# Shaping a minibinder for NAD(P)H dehydrogenase (quinone)

The target is NAD(P)H dehydrogenase (quinone) from Nocardiaceae.

Target sequence: MTNETTRPNVVLVVAHPDNDSATWAIGRAIEQGIETDGNATVTTHDLSRAGFDPVFGEQDLAHYRQAGAVPADVLREQRLLDSADVVVVLFPVYWWAMPALAKGWIDRVFTRGWAYDDGPDGGPSAIDQLHFVGVAAVDGGTYDRRGYREAMTTQLQHGIAGYSRIEESSVRLLFGAETDDPQVHEHLIAEGYKIGADMAQRAQLVFDRAGES

Starting binder: ETPRERVQRRQRRARRAIRAADAEEGATPQDMLRRILRAFGLDPATSTVADLLRDLLPAAPDDEIAAYADEFDAIDDISDAASFFYKIQRKMR

The two are predicted to dock like this:
């Protein structure tokens, strides 16, 4: 088999209902940054258009209690993530946190036996790298003064990624998303492109490490 | 390289082989098995799925290996084969 049939892949999960939103504009910039050099691919997963149900229900609870199977919709999400070299989760910041759609996706998809090992020694993560990109309306000064940036970083990077034993993770917050200022908008798009280029490089690193003896 | 890093590297190797086989138009579950066998240095002409499973899951008891092998033998669709091997990949320790 040659490398021409497979390439480093970034899965970009987007949790915004409006494809005309600032979040999606940044998402398109991330896609462009990933694909610029032609070395990496992006698979974009639109949670809203896919109709993903974020509500943790009885079947999810039965699986957690080891009394039922992983729900079929959750398995499809996990298979998508299993195929990725890098996973990026892009969301609008609602109430200083991930919105219900993104948080519910984490709640349901990051199951016992897939995201974390319940054995005595714990095993490695199913995911090599997990990166969060939050898009916020207000400026970053408010987040820093109130500790919201630190709180989000703790929950996402140390809580979710860390507990899942994911060795490489990050939390990036992009501010000013509801601006009327075209220069701020252009800056946000440029940041998206830079994030995408970085994710492509990270995906290449993961991809290359798979072939090492 | 730590034991955890070694397992992760082997998991990435398995994932890459699964993805490559799943991307091949017309590939069968046996084509996927052969690709994974080659990725782990096992001879595809003589090795069985049980041989691969013992290599990937060295602590698993024989009856668990046999059950997984029976599960694979019942699979006739490439997508189900990919899901099966992703499940195995996640169980590697």
């Amino acid at each position: 088999m040659t490398n021409e049939t497979t390439r480093p892949n970034v899965v970009l999960v987007v949790a915004h209902p409006d494809n005309d939103s600032a979040t999606w504009a940044i998402g398109r910039a991330i896609e462009q940054g990933i694909e610029t050099d032609g070395n990496a691919t992006v698979t974009t997963h639109d949670l809203s258009r896919a109709g993903f149900d974020p509500v943790f229900g009885e079947q999810d609870l039965a699986h957690y209690r080891q009394a039922g199977a992983v729900p079929a919709d959750v398995l499809r999400e996990q298979r998508l993530l299993d195929s990725a070299d890098v996973v990026v989760v892009l969301f609008p910041v609602y109430w200083w946190a991930m919105p219900a759609l993104a948080k519910g996706w984490i709640d349901r998809v990051f199951t016992r036996g897939w995201a974390y090992d319940d054995g005595p020694d714990g095993g490695p993560s199913a995911i090599d790298q997990l990166h969060f990109v939050g898009v916020a309306a207000v400026d970053g000064g408010t987040y820093d003064r109130r500790g919201y940036r630190e709180a989000m970083t703790t929950q996402l990077q140390h809580g979710i990624a860390g507990y899942s034993r994911i060795e490489e993770s990050s939390v990036r917050l992009l501010f000013g998303a509801e601006t009327d200022d075209p220069q701020v908008h252009e800056h946000l798009i440029a940041e998206g492109y830079k994030i995408g280029a970085d994710m492509a490089q990270r995906a290449q690193l993961v991809f290359d490490r798979a072939g090492e003896s | 390289e730590t034991p955890r890093e070694r397992v992760q590297r082997r998991q990435r190797r398995a994932r890459r082989a699964i993805r490559a086989a799943d991307a091949e138009e017309g590939a069968t579950p046996q084509d996927m098995l052969r690709r994974i066998l080659r990725a782990f240095g096992l001879d595809p002409a003589t090795s069985t799925v049980a041989d691969l499973l013992r290599d990937l899951l060295p602590a698993a008891p024989d009856d668990e290996i046999a059950a997984y092998a029976d599960e694979f033998d019942a699979i006739d669709d490439i997508s189900d084969a990919a899901s099966f091997f992703y499940k195995i990949q996640r169980k590697m320790r």

Nothing here is measured experimentally: all structures and effects on binding are computational predictions.

## A binder loop and helix 5

Round 1 makes Glu25→Pro in a binder loop with no lasting target contact. The interface is predicted to become weaker, so the starting design remains the template, the best design so far on which each round builds. Proline makes no steady contact either, while the binder's Arg93 loses a salt bridge to target Asp117. Proline restricts the backbone and may act indirectly, but local contacts do not explain the result.

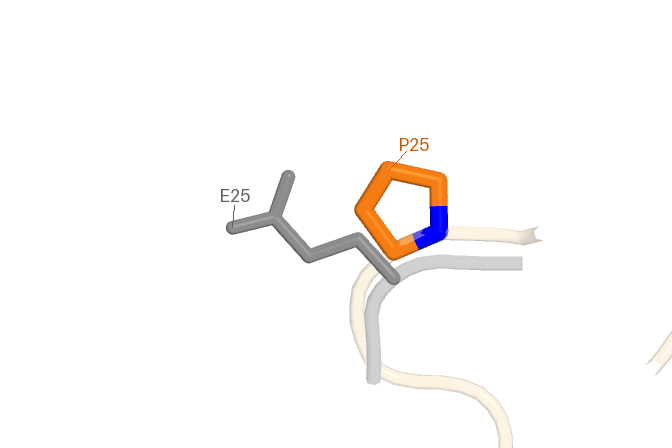
Glu25→Pro, with the old side chain gray and the new one orange; target residues, blue in these close-ups, are too distant to appear here. These views use one predicted model apiece and draw its polar contacts as dashes; the text follows the consensus of the predictions, so the two can differ.

Round 2 tests Arg90→Lys in binder helix 5, where the arginine forms a salt bridge with target Asp82 and rests against target Trp114. Predicted affinity falls far below the template's, and the variant cannot be placed reliably on the target. Lysine keeps the charge, so arginine's reach and flat guanidinium group probably matter, suiting both a carboxylate and an aromatic neighbor.

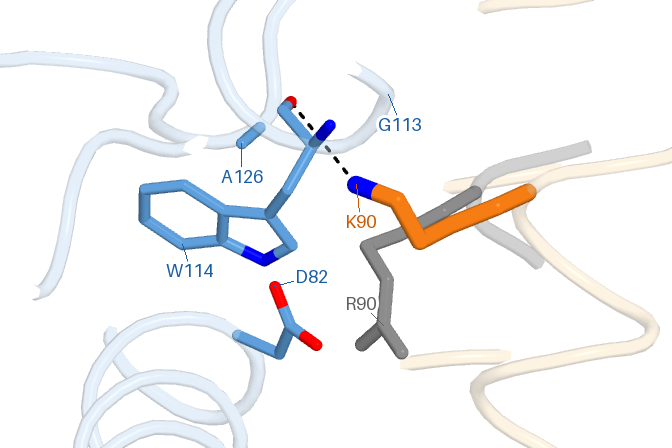
Arg90→Lys with target Asp82, Gly113, Trp114 and Ala126.

## Along helix 1

Round 3 combines Arg13→Leu in helix 1 with Ser83→Thr in helix 5. The arginine hydrogen-bonds to the backbone of target Glu212, and the serine grazes target Arg79. Modelled recognition of the target is about equal to the template's, and the pair is not kept. Leu13 brushes target Ala210, and Thr83 still only grazes Arg79. The binder's Arg15 trades a backbone hydrogen bond at target Asp82 for one at Ala84 and gains a salt bridge to Asp85, so gains and losses may cancel.

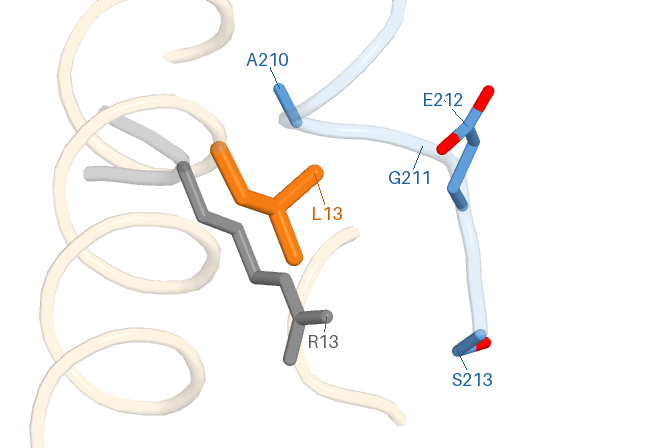
Arg13→Leu with target Ala210, Gly211, Glu212 and Ser213.

Round 4 makes Arg12→Met. This binder arginine lies against target Asp128, Arg209 and Ala210, pairing with the aspartate but sitting near the like charge of Arg209. The substitution is predicted to reduce affinity. Methionine contacts target Asp128, Val206 and Ala210, with neither the salt bridge nor the repulsion. A nonpolar side chain may be a poor fit among so many charges.

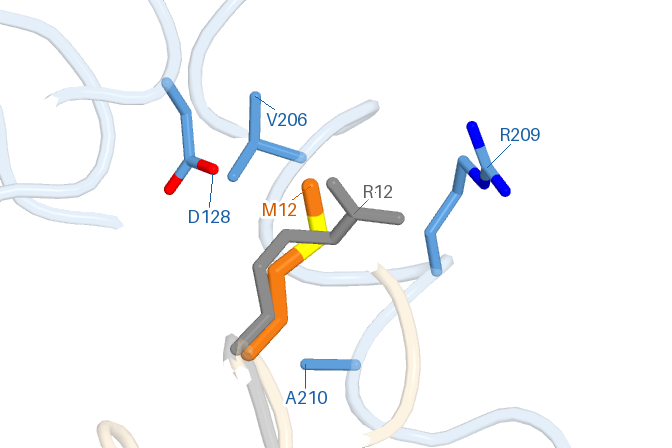
Arg12→Met with target Asp128, Val206, Arg209 and Ala210.

Round 5 pairs Arg12→Lys with Arg16→Met. The binder's Arg12 has the contacts just described, and its Arg16 lies across target Phe207 and Ala210. The interface is expected to weaken, and no dependable binding arrangement emerges. Keeping a positive charge at position 12 does not protect this variant, though either substitution could be responsible.

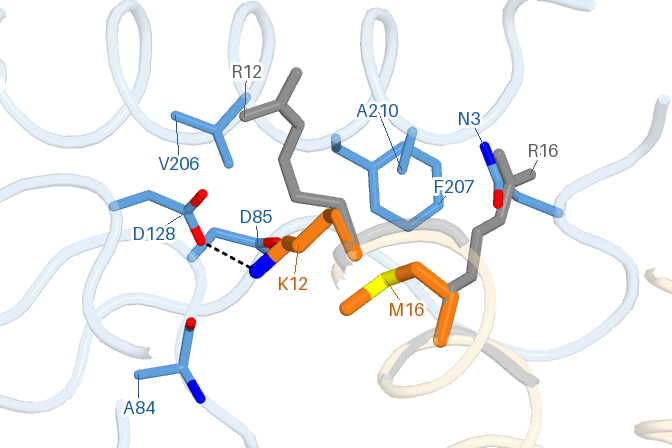
Arg12→Lys and Arg16→Met with target residues including Asp85, Asp128, Phe207 and Ala210.

Round 6 tests Arg15→His. The binder's arginine touches target Asp82 and Ser83, hydrogen-bonds to the Asp82 backbone and forms a salt bridge with Asp128. Computed affinity drops sharply relative to the template, and the variant's position on the target is uncertain. Histidine is shorter and mostly uncharged at neutral pH, so it probably cannot span this acidic patch.

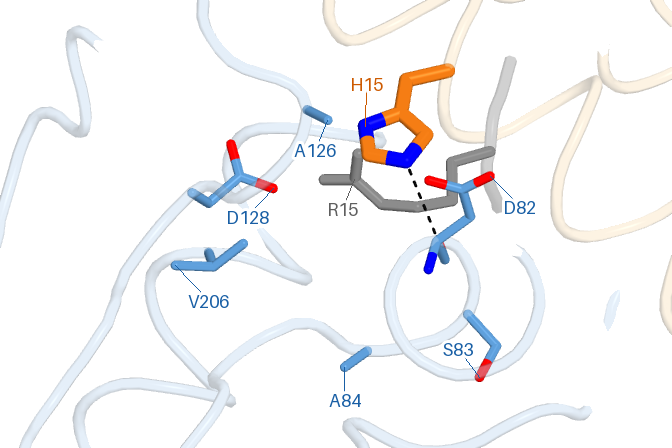
Arg15→His with target residues including Asp82, Ser83, Ala84 and Asp128.

Round 7 makes Gln8→Tyr, replacing a binder glutamine that sits against target Pro124 and Glu167. Predicted recognition is far poorer than in the template. With no trustworthy model of the complex, the cause is unclear, but a bulky, rigid ring may not fit where a flexible amide does.

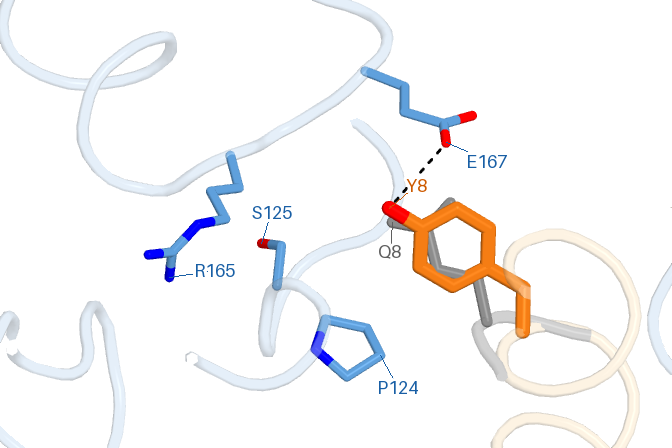
Gln8→Tyr with target Pro124, Ser125, Arg165 and Glu167.

Round 8 returns to Arg13→Leu on its own, again replacing the arginine that bonds to the backbone of target Glu212. It is predicted to enhance affinity, and the variant becomes the template. Leucine only skims target Ala210, but neighboring binder residues rearrange. Arg15 leaves target Asp82 to touch Ala84 and pair with Asp85, while Arg19 loses its packing against target Ser83 and bonds to the backbone of target Arg7. The benefit may come from helix 1 settling differently, although similar Arg15 shifts bring no net gain in round 3.

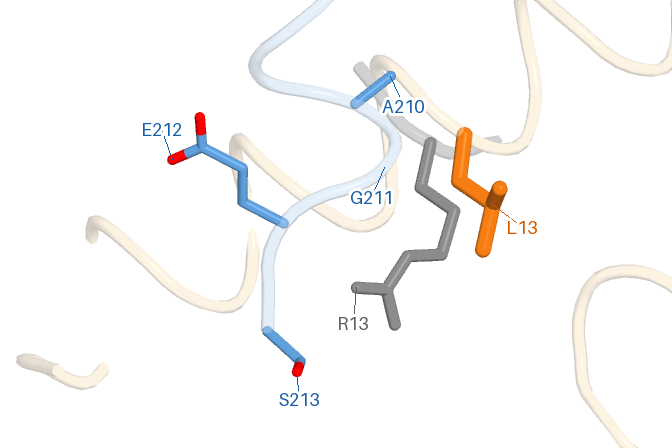
Arg13→Leu alone, with target Ala210, Gly211, Glu212 and Ser213.

## Helix 5 and the rest of the scaffold

Round 9 combines Ser83→Thr and Gln89→Arg in binder helix 5. The old residues make only glancing contact, with target Arg79 and Asp82 respectively. The modelled interface becomes stronger, and both substitutions join the template. Thr83 lightly touches target Leu75 and Arg79, while Arg89 forms a salt bridge with target Asp128 and a hydrogen bond to the Ala126 backbone. The binder's Arg90, which has shifted to target Asp118 in the preceding template, returns to Asp82. A long cation reaching an acidic site is a plausible explanation, but Gln89→Arg is not tested alone.

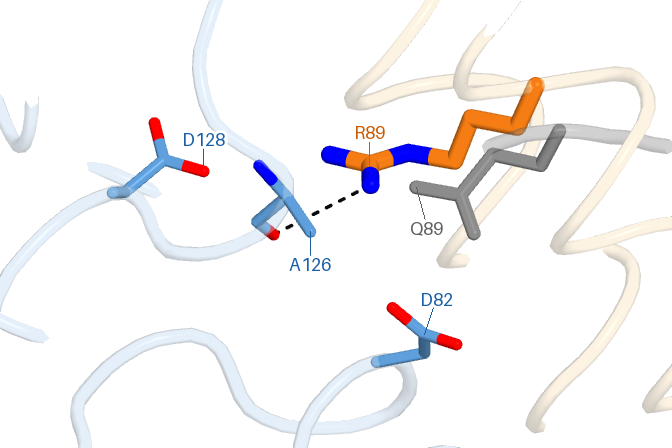
Gln89→Arg with target Asp82, Ala126 and Asp128.

Round 10 makes Val49→Leu in helix 3 and Ile78→Val in helix 5, neither in steady contact with the target. Predicted affinity roughly matches the template's, and the pair is not adopted. The new residues also stay off the interface, so these conservative exchanges probably leave the binding face much as it was.

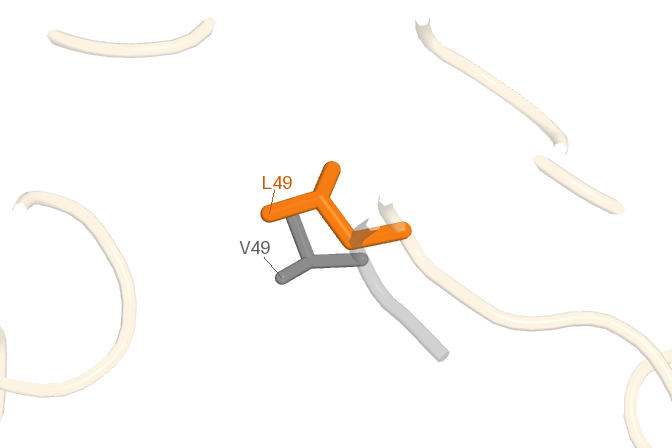
Val49→Leu, with no target residue near enough to draw.

Round 11 pairs Ala27→Leu, at a binder loop position without lasting target contact, with Arg93→His at the C-terminus. In this template, Arg93 just brushes target Asp118 and Asp121 through Gly123. Recognition is expected to be about the same, and the template stands. Leu27 finds no steady partner and His93 grazes only target Asp121, suggesting that little depends on this loose terminal contact.

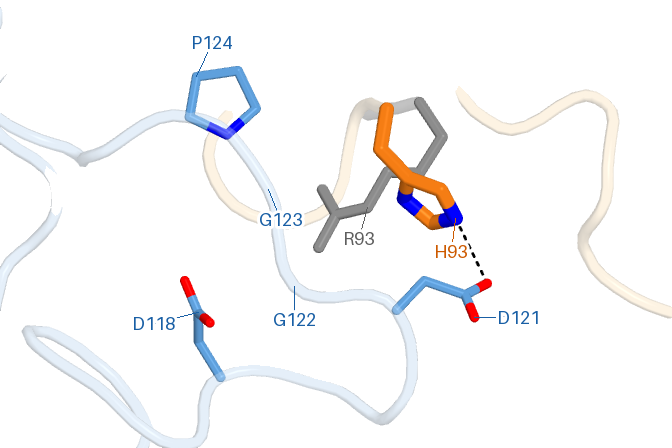
Arg93→His with target Asp118, Asp121, Gly122, Gly123 and Pro124.

Round 12 combines Arg90→Pro with Arg93→Val. The binder's Arg90 pairs with target Asp82 and lies against Trp114 and Ala126, while Arg93 brushes the same target loop as before. The pair is predicted to reduce affinity greatly, leaving no reliable model of the complex. Proline removes the salt bridge and tends to disrupt helices. Given round 2, position 90 is the likelier cause, though valine's share is unknown.

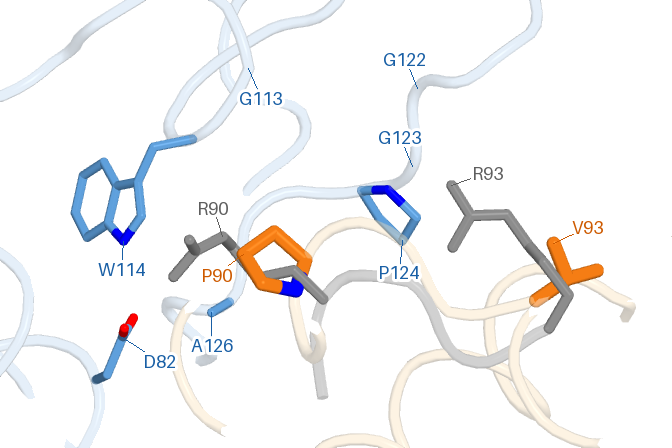
Arg90→Pro and Arg93→Val with target residues including Asp82, Trp114, Gly123 and Ala126.

## Helix 1 and the ends of the chain

Round 13 makes Arg12→Glu and Arg38→Met. The binder's Arg12 pairs with target Asp128 and touches Val206, Ala210 and the like-charged Arg209; Arg38, in helix 2, has no steady target contact. The interface is predicted to become much stronger, and both substitutions enter the template. Met38 remains off the interface. Glu12 nestles against target Val206, Phe207 and Ala210, while the binder's Gln8 and Arg9 gain contact with target Arg209 and Leu13 closes on Ala210. Binder Val7 and Gln8 lose contact with target Pro124.

Removing a positive charge may let helix 1 approach Arg209, but methionine also removes it in round 4, on an earlier template, and fares worse. Glutamate might additionally balance the binder's many nearby arginines. Yet it sits near the like charges of target Asp85 and Asp128, so the contacts explain the gain only partly, and neither substitution can take sole credit.

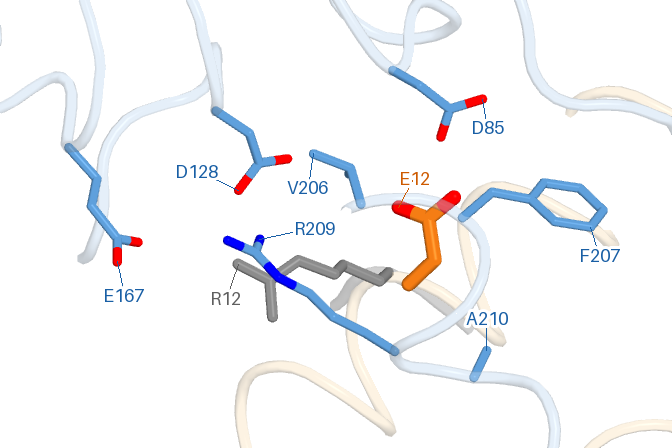
Arg12→Glu with target residues including Asp85, Asp128, Val206, Phe207, Arg209 and Ala210.

Round 14 pairs Arg4→Leu with Met92→Asn. The binder's Arg4 now forms a salt bridge with target Glu167, and Met92 grazes target Pro124. Computed affinity decreases relative to the template, and the pair is dropped. Neither new residue holds a target contact. The lost salt bridge is the more obvious cost, but the two effects are not separated.

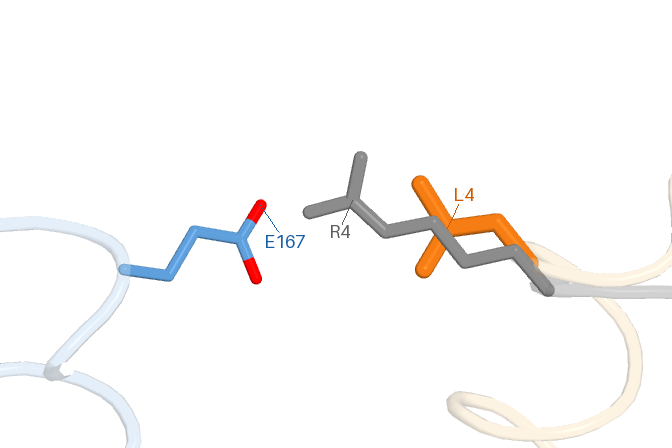
Arg4→Leu with target Glu167.

Round 15 tests Arg93→Lys, where the binder's arginine now hydrogen-bonds to the backbone of target Gly122. Predicted recognition is about equal to the template's, and the substitution is not kept. Lysine makes no steady contact. Elsewhere, binder Ala20 gains contact with target Thr5 and binder Ala82 loses it with target Arg79. As in round 11, the terminal side chain seems to contribute little.

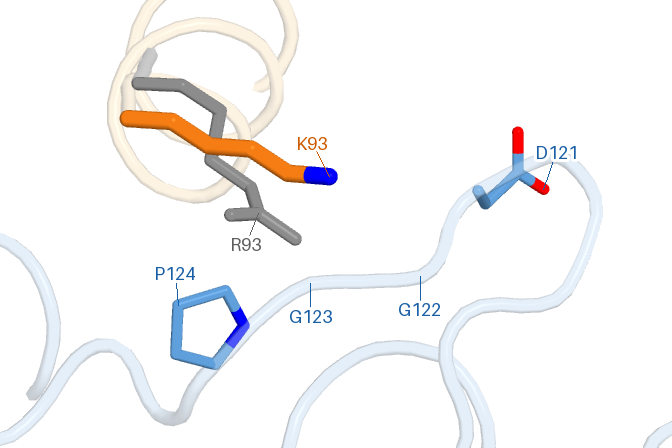
Arg93→Lys with target Asp121, Gly122, Gly123 and Pro124.

## What the target wants

The best design is the template from round 13, carrying Arg12→Glu, Arg13→Leu, Arg38→Met, Ser83→Thr and Gln89→Arg. Its interface is modelled with confidence, and it is predicted to bind far better than the starting design.

Final binder: ETPRERVQRRQELARRAIRAADAEEGATPQDMLRRILMAFGLDPATSTVADLLRDLLPAAPDDEIAAYADEFDAIDDISDAATFFYKIRRKMR

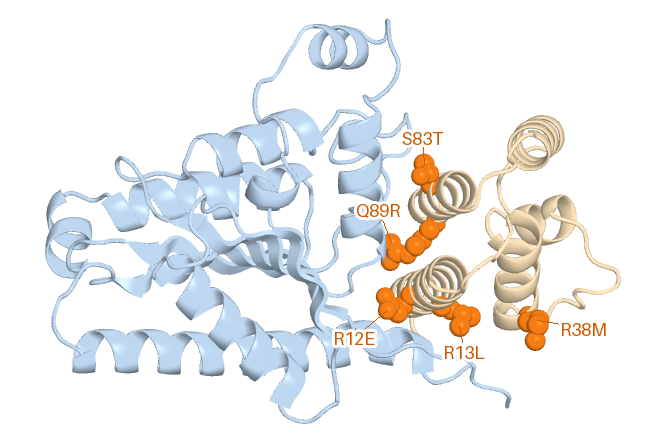
The final complex, with the target pale blue, the binder pale orange and side chains that differ from the start shown as orange spheres.

The predictions favor a binder whose helices 1 and 5 present arginines to the target's acidic residues: Arg15 to Asp85 and Asp128, Arg19 to Asp85, Arg89 to Asp128, Arg90 to Asp82, and Arg4 to Glu167. The evidence is clearest for Arg15 and Arg90, where single substitutions are very costly. Binder Gln8 also bonds to target Glu167, while Thr83 and Tyr86 meet target Arg79, although Tyr86, like Arg19, is never varied.

Against the target helix from Val206 to Ala210, the predictions favor less positive charge: leucine at binder position 13 and, in the company of Met38, glutamate at 12, with Arg16 retained over target Phe207. They disfavor tyrosine at 8, methionine at 12, histidine at 15 and proline at 25. Position 93 appears to tolerate lysine or histidine, whereas at position 90 even lysine is best avoided.